# Mutating a minibinder against a Rothia tetratricopeptide repeat protein

The target is a tetratricopeptide repeat protein from Rothia, possibly a single domain of it.

Target sequence: MAEPNKPLEQMSAQERYNLGMSYFEEDRFDKAIKTWSTIRREEVDSKTYAWAQYNLGLAYDESGEIEQAITAWSRVHHNDDPKAYAWAQLNIGAAYYAQEDWEQAIAAWSNITRDDDPEAYARAQYNLGNTYKDQGNPKQAIKTWSNITRDDDPEAYARAQ

Starting binder sequence: MSEEDKRKLAEIEAFFEENPDATAADAEAYLHKHLGPLDYEGQRVLRRIVRKQTGEKFIAFFV

The two are predicted to dock like this:
């Protein structure tokens, strides 16, 4: 995408959201970060804010800035949008897991309920089970995997079997 | 990123070339069934490949 034809401060928050998506889709993560960082909670509805912060976290993660990714994903609150919250928590857990912070990974994935999003829930339960197995607790792992149903996520269900 | 993960990701790209209508779920199943898990950096690259190929915004993090 070409550069925008007006400065960010003259764009609406929705225009800045869309511009950030264009930058992100072109792998211009530093510009996506700069753009999405300008969006304040009060400028947009809660769903748009949640997905802006989720995407901002993805852009930070793509740039290798994992702590800033976790911070952005943590700005997504359950009441903003339960689905965005669930996927933000899923990514937070994965980031902590990669850092071998098992307690924080477990905490993040445990925040996700089936009602928030069945697919994210199933993936979180699968990851929790694997984490319990790696900690030498195979009974808890099996119990955790047993929470997953085929309707939640067929792939997660298949992996858990 | 490990050489093993680079090989797995190349095979995922080849999978999409052979199956241009494949979904994110199809790619995840192929990875699990035939290639095995990716480390975090590999999963980040997979997320990018799948997004480019399918438009899917919700990418799995299986650990």
């Amino acid at each position: 995408m070409a550069e925008p034809n007006k400065p960010l401060e003259q764009m609406s928050a929705q225009e800045r959201y869309n511009l950030g998506m264009s930058y992100f889709e072109e792998d211009r993560f530093d510009k996506a970060i700069k753009t999405w960082s300008t969006i304040r909670r009060e400028e947009v509805d809660s769903k748009t804010y949640a997905w802006a912060q989720y995407n901002l976290g993805l852009a930070y993660d793509e740039s290798g800035e994992i702590e800033q990714a976790i911070t952005a994903w943590s700005r997504v609150h359950h009441n903003d949008d339960p689905k965005a919250y669930a996927w933000a928590q899923l990514n937070i857990g994965a980031a902590y897991y990669a850092q071998e912070d098992w307690e924080q990974a477990i905490a993040a994935w445990s925040n996700i309920t089936r009602d928030d999003d069945p697919e994210a829930y199933a993936r979180a339960q699968y990851n929790l089970g694997n984490t319990y197995k790696d900690q030498g607790n195979p009974k808890q792992a099996i119990k955790t995997w047993s929470n997953i149903t085929r309707d939640d996520d067929p792939e997660a269900y298949a992996r858990a079997q | 990123m490990s050489e093993e993960d680079k090989r797995k990701l190349a095979e995922i790209e080849a999978f999409f070339e052979e199956n241009p209508d494949a979904t994110a779920a199809d790619a995840e199943a192929y990875l699990h069934k035939h290639l095995g898990p990716l480390d975090y950096e590999g999963q980040r690259v997979l997320r990018r490949i799948v997004r480019k190929q399918t438009g899917e915004k919700f990418i799995a993090f299986f650990v």

All structures here are predictions, and every verdict on binding is computed from them rather than measured.

## 1. F58I

Phe58, in the binder's C-terminal loop, rests against the target's Trp51, Lys83 and Trp87. F58I replaces its ring with a branched aliphatic group. Next to the baseline, meaning the best design so far, this variant is predicted to bind about equally well.

Ile58 still meets both tryptophans but no longer reaches Lys83, which suggests that neither the ring nor the lysine contact is essential. The starting design remains the baseline.

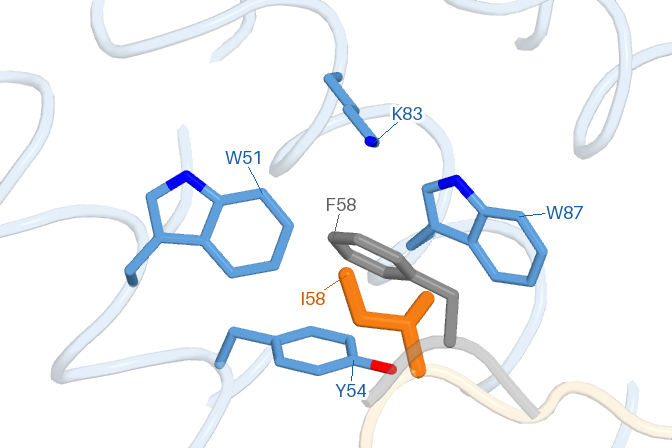
F58I near the target's Trp51, Lys83 and Trp87, with the old side chain in gray, the new one in orange and target residues in blue. Throughout, dashed lines are the polar contacts of just the one model drawn; a bond that most other predictions lack is treated as absent in the text.

## 2. R44F

Arg44, on the binder's third helix, lies against the target's Asp61 and Glu62, forming a salt bridge with Asp61 and a hydrogen bond to its backbone. When R44F is applied, predicted contact with the target weakens greatly.

The variant cannot be placed on the target with confidence, so its contacts are unknown. A likely reason is that phenylalanine supplies neither charge nor a side-chain hydrogen bond, while crowding an acidic surface with a rigid ring. The mutation is dropped.

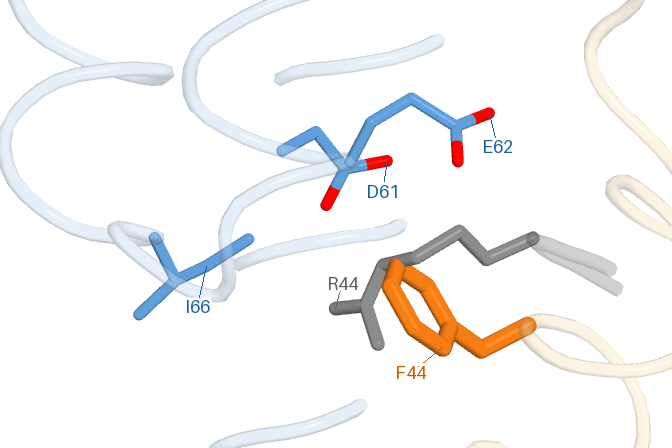
R44F beside the target's Asp61, Glu62 and Ile66.

## 3. E28K

Glu28, on the binder's second helix, forms a salt bridge with the target's Arg123 and a backbone hydrogen bond to its Arg159. Following E28K, which reverses the charge, the complex is predicted to be far less stable.

No reliable binding arrangement emerges. Lysine would bring a positive charge close to two target arginines, so repulsion is a plausible cause. The baseline keeps Glu28.

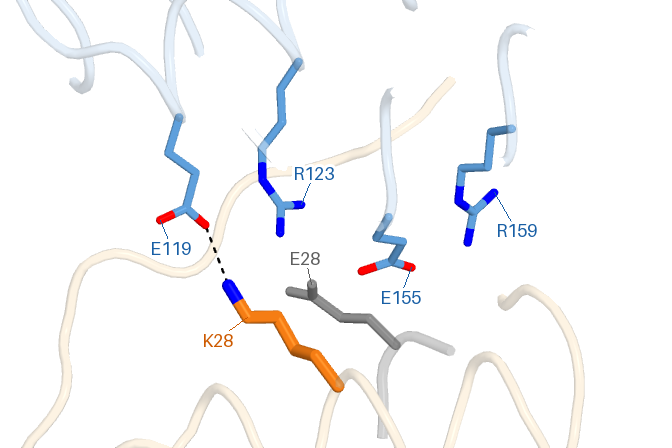
E28K with the target's Arg123, Glu155 and Arg159.

## 4. R48H

Arg48, on the binder's third helix, pairs with the target's Glu62 in a salt bridge. Given R48H, the variant is expected to fall short of the baseline in binding the target.

His48 only grazes the target's Asp27 and Glu62, and the binder's Tyr40 stops resting against target Asp61. Shorter than arginine and mostly neutral, histidine probably cannot engage these carboxylates as well. Arg48 stays.

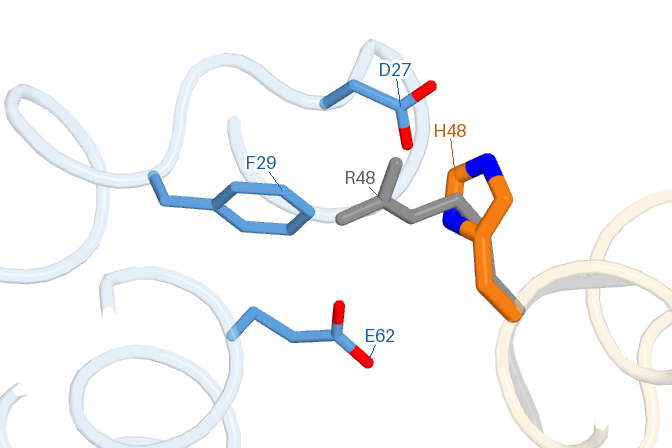
R48H near the target's Asp27, Phe29 and Glu62.

## 5. E28Y

E28Y puts a neutral aromatic residue in place of the binder's Glu28, the partner of target Arg123 and Arg159. If the binder undergoes this mutation, its complex is predicted to form about as readily as before.

Tyr28 loses the salt bridge with Arg123 but keeps the backbone hydrogen bond to Arg159. The salt bridge therefore looks dispensable, and the trouble with lysine more likely lies in the positive charge it adds. The baseline is unchanged.

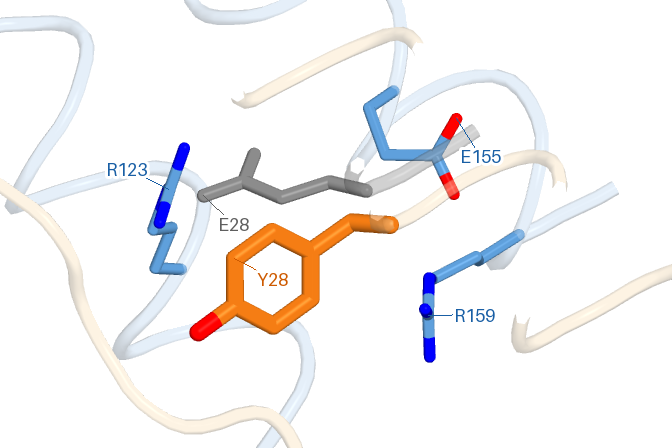
E28Y facing the target's Arg123 and Arg159.

## 6. A29I

Ala29, on the binder's second helix, makes only glancing contact with the target's Glu155. Modelled in complex with the target, the bulkier A29I variant appears to be a weaker binder.

Ile29 engages Glu155 no more closely, and its neighbor Glu28 loses the backbone hydrogen bond to target Arg159. The branched side chain may nudge the helix out of position while offering nothing in return. Ala29 is retained.

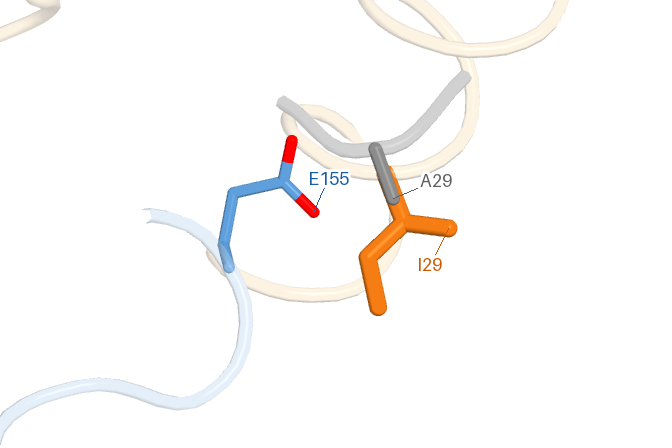
A29I beside the target's Glu155.

## 7. F58N

F58N places a small polar amide in the binder's loop, where Phe58 touches the target's Trp51, Lys83 and Trp87. Next to the baseline, the variant is predicted to bind better.

Asn58 gives up Trp51 and Lys83, keeps Trp87, and now lies against target Tyr54 and hydrogen-bonds to it. The binder's Lys57 also gains contact with target Leu58. Although this site is lined with aromatic rings, it seems to reward a well-placed polar group, which neither phenylalanine nor isoleucine offers. F58N is carried forward into the new baseline.

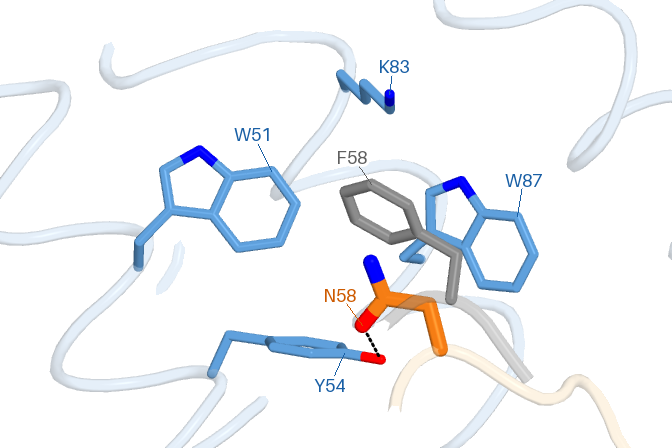
F58N among the target's Trp51, Tyr54, Lys83 and Trp87.

## 8. A60W

Ala60, in the binder's loop, sits against the target's Trp87 and Arg123. When A60W is applied, binding is expected to weaken sharply.

Trp60 touches the target's Trp87, Leu90, Asn91 and Ala94 and makes a backbone hydrogen bond to Arg123. Elsewhere, binder His32 gains a hydrogen bond to target Arg159, and binder Lys57 trades target Leu58 for a salt bridge with Glu25. The binder's Arg47, however, loses both its contact with target Leu58 and its salt bridge with Glu62. The large ring probably wins local contacts by disturbing the wider fit. It is not kept.

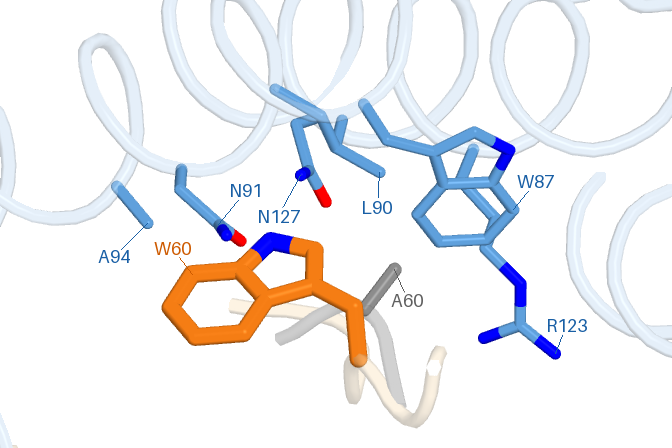
A60W with the target's Trp87, Leu90, Asn91, Ala94 and Arg123.

## 9. A60Q

A60Q puts a flexible polar side chain at the same binder position, where alanine meets target Trp87 and Arg123. Following this mutation, the modelled complex is less stable.

Gln60 reaches the target's Leu90 and Ala94, with a backbone hydrogen bond to Arg123. Binder Lys57 gains a hydrogen bond to target Asn55, but binder Asn58 abandons Tyr54 for Trp51 on the target, and binder Arg47 again leaves target Leu58. Both replacements suggest that there is little spare room here. The baseline keeps Ala60.

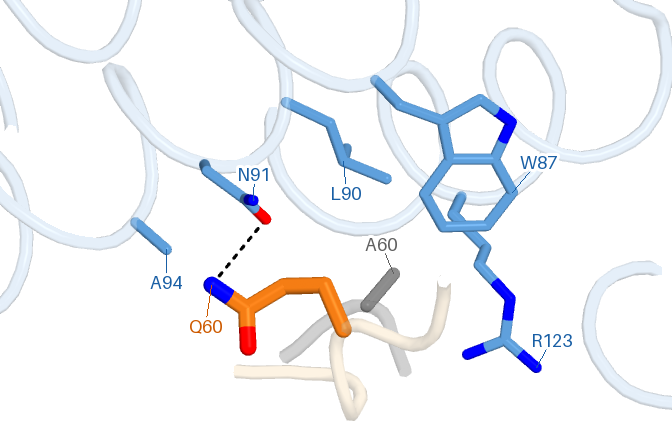
A60Q near the target's Trp87, Leu90, Ala94 and Arg123.

## 10. R51Q

Arg51, on the binder's third helix, lies against the target's Phe24 and forms a salt bridge with its Asp27. Given R51Q, the variant is expected to fall far short of the baseline.

Gln51 merely brushes target Phe24 and Leu58. The binder's Arg48 turns from Glu62 to take over Phe24 and Asp27, while binder Lys52 loses its hydrogen bond to the target's Glu25 backbone and binder Lys57 leaves Leu58. Arginine apparently provides a combination of reach and charge that this rearrangement cannot replace. Arg51 stays.

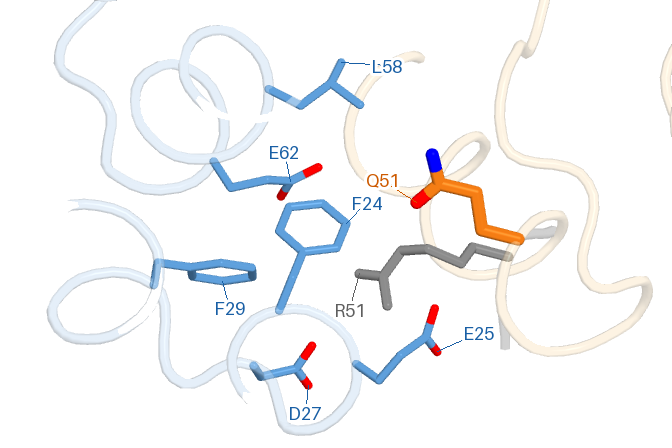
R51Q with the target's Phe24, Asp27, Leu58 and Glu62.

## 11. R47N

Arg47, on the binder's third helix, rests on the target's Leu58 and forms salt bridges with both Asp61 and Glu62. If the binder undergoes R47N, its complex is predicted to form much less readily.

Asn47 finds no lasting partner. Binder Arg51 picks up target Glu62, but binder Asn58 no longer lies against target Tyr54. The short, neutral amide presumably can neither cover the leucine nor balance the two acids. The baseline stands.

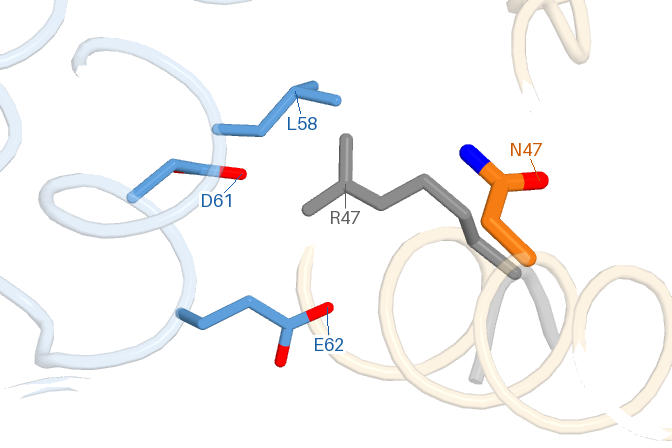
R47N opposite the target's Leu58, Asp61 and Glu62.

## 12. R47E

R47E reverses the charge of the binder arginine that spans target Leu58, Asp61 and Glu62. Modelled with the target, this variant appears to be a much weaker binder.

Glu47 sits close to both target carboxylates, probably turning attraction into repulsion. The binder's Lys57 shifts from target Leu58 to Met21, and its Asn58 loses packing against Tyr54. The mutation is set aside.

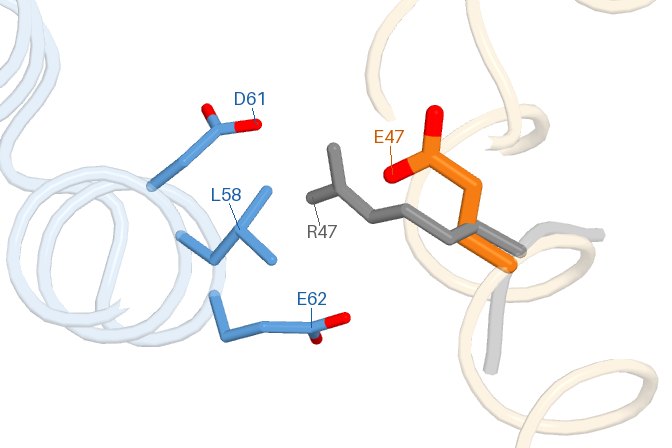
R47E near the target's Leu58, Asp61 and Glu62.

## 13. R47D

R47D substitutes a shorter acid for the binder's Arg47, facing the same target leucine and carboxylate pair. Next to the baseline, the variant is predicted to bind far worse.

Asp47 makes no consistent contact, and the binder's Arg44, Asn58 and Ala60 lose their packing against target Glu62, Tyr54 and Arg123, respectively. With no close approach of like charges evident, the loss of arginine's interactions may be explanation enough. Arg47 is retained.

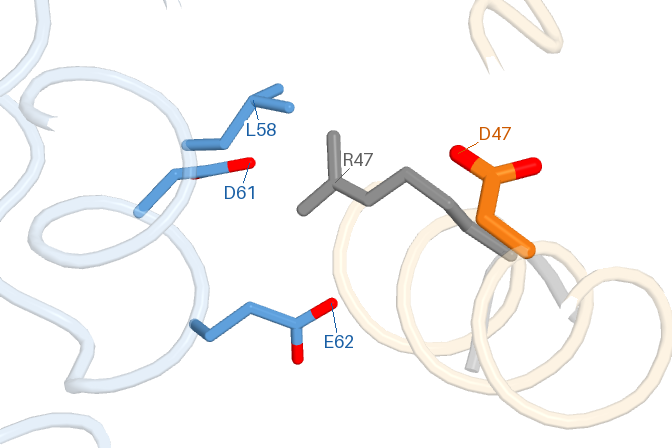
R47D across from the target's Leu58, Asp61 and Glu62.

## 14. R47Q

R47Q offers a neutral amide, longer than asparagine, in place of the binder arginine that engages target Leu58, Asp61 and Glu62. When it is applied, predicted binding weakens greatly.

Gln47 also lacks a stable contact. Binder Arg51 switches from target Asp27 to Glu62, binder Lys57 gains Met21, and binder Asn58 exchanges packing on Tyr54 for Trp51. Neutral and acidic replacements alike fare badly, which points to a need for arginine's positive charge and length. The baseline is unchanged.

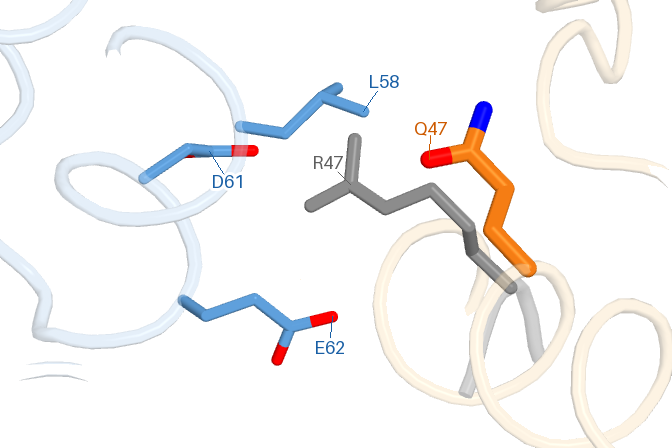
R47Q beside the target's Leu58, Asp61 and Glu62.

## 15. N58W

The binder's Asn58 hydrogen-bonds to target Tyr54 and lies against both Tyr54 and Trp87. Following N58W, the complex is predicted to be much less stable.

Trp58 touches the target's Trp51, Tyr54 and Trp87, but the hydrogen bond disappears, as does binder Lys57's contact with target Leu58. Phenylalanine and isoleucine also lack that bond, so tryptophan's bulk probably adds a penalty of its own. Asn58 stays.

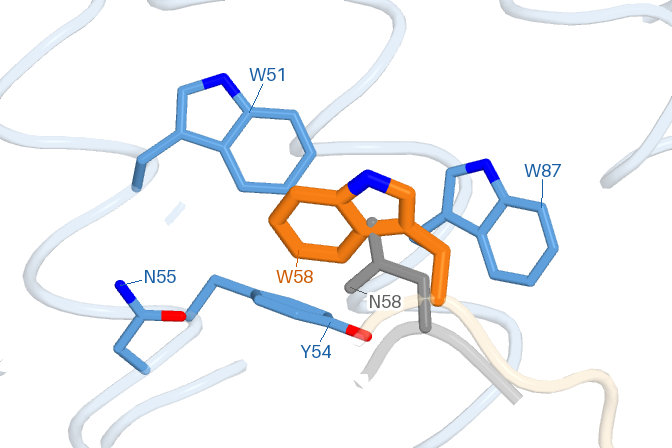
N58W among the target's Trp51, Tyr54 and Trp87.

## 16. F62W

Phe62, near the end of the binder's loop, nestles among the target's Arg123, Tyr126, Glu155, Ala156 and Arg159. Given F62W, the variant is expected to surpass the baseline in binding the target.

Trp62 touches the same residues, so no new partner explains the gain. Its broader, electron-rich ring may fill the site more fully and interact more favorably with the flanking arginines. F62W joins F58N in the baseline.

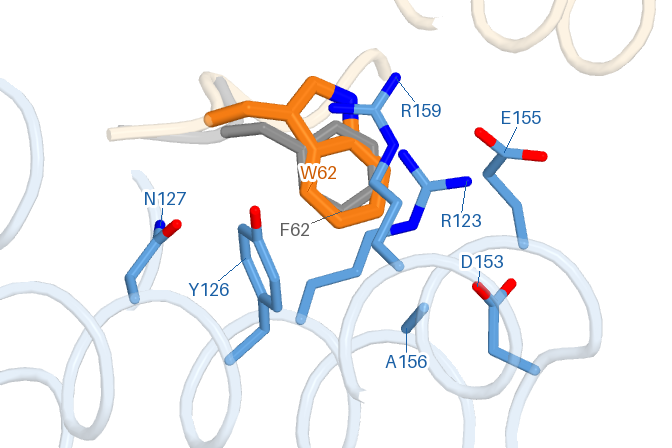
F62W surrounded by the target's Arg123, Tyr126, Glu155, Ala156 and Arg159.

## 17. R44A

The binder's Arg44 holds target Asp61 through a salt bridge and a hydrogen bond to its backbone, and lies against Glu62. If the binder undergoes R44A, its complex is predicted to form less readily.

Ala44 retains only a faint contact with Glu62. Losing the polar interactions evidently carries a cost, and the larger drop with phenylalanine, though on an earlier baseline, suggests that a bulky ring compounds it. Arg44 is kept.

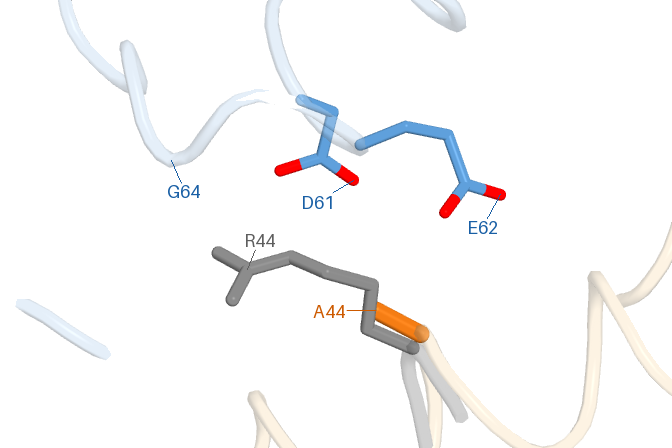
R44A near the target's Asp61, Glu62 and Gly64.

## 18. F61Y

Phe61, in the binder's loop, rests on the target's Ala94 and makes a backbone hydrogen bond to its Asn127. F61Y adds a hydroxyl to the ring. Modelled with the target, this variant appears to be a weaker binder.

Tyr61 keeps both contacts, so they do not explain the decline. The hydroxyl gains no hydrogen bond, and binder Arg47 loses contact with target Leu58, perhaps reflecting a small shift in fit. Phe61 remains.

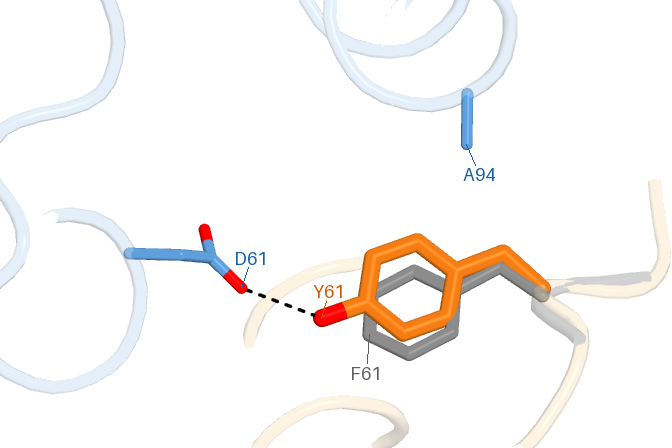
F61Y with the target's Asp61 and Ala94.

## The final design and what the target wants

The best design carries F58N and F62W. Its interface is modelled with confidence, and it is predicted to bind far better than the starting design.

Final binder sequence: MSEEDKRKLAEIEAFFEENPDATAADAEAYLHKHLGPLDYEGQRVLRRIVRKQTGEKNIAFWV

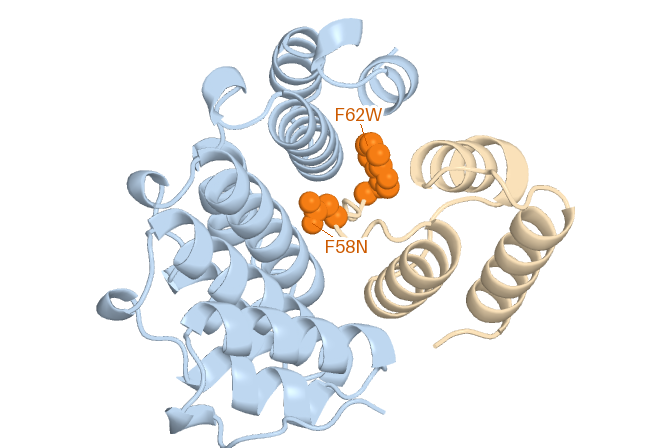
The whole final complex, with the target in pale blue, the binder in pale orange and the side chains changed by F58N and F62W as orange spheres.

On the binder's third helix, the predictions favor long, positive side chains facing the target's acidic residues. Arg47 and Arg51 look especially important, each combining salt bridges with contact against a hydrophobic target residue, Leu58 and Phe24 respectively. Arginine is also preferred at 44 and 48, although Arg48 is not among the final model's main contacts. Neutral replacements are disfavored at all four positions, as are acids at 47.

In the binder's loop, the predictions favor a different side chain at each position: a small hydrogen-bonding amide at 58 for target Tyr54, alanine at 60, phenylalanine over tyrosine at 61, and tryptophan at 62 between target Arg123 and Arg159. The binder's Tyr40, Lys52 and Val63 also make substantial modelled contacts, but remain untested.

On the second helix, position 28 accepts glutamate or tyrosine, while the predictions argue against lysine there and isoleucine at 29. They also argue against added bulk at 58 and 60, where a larger residue can touch more of the target and still lower predicted binding.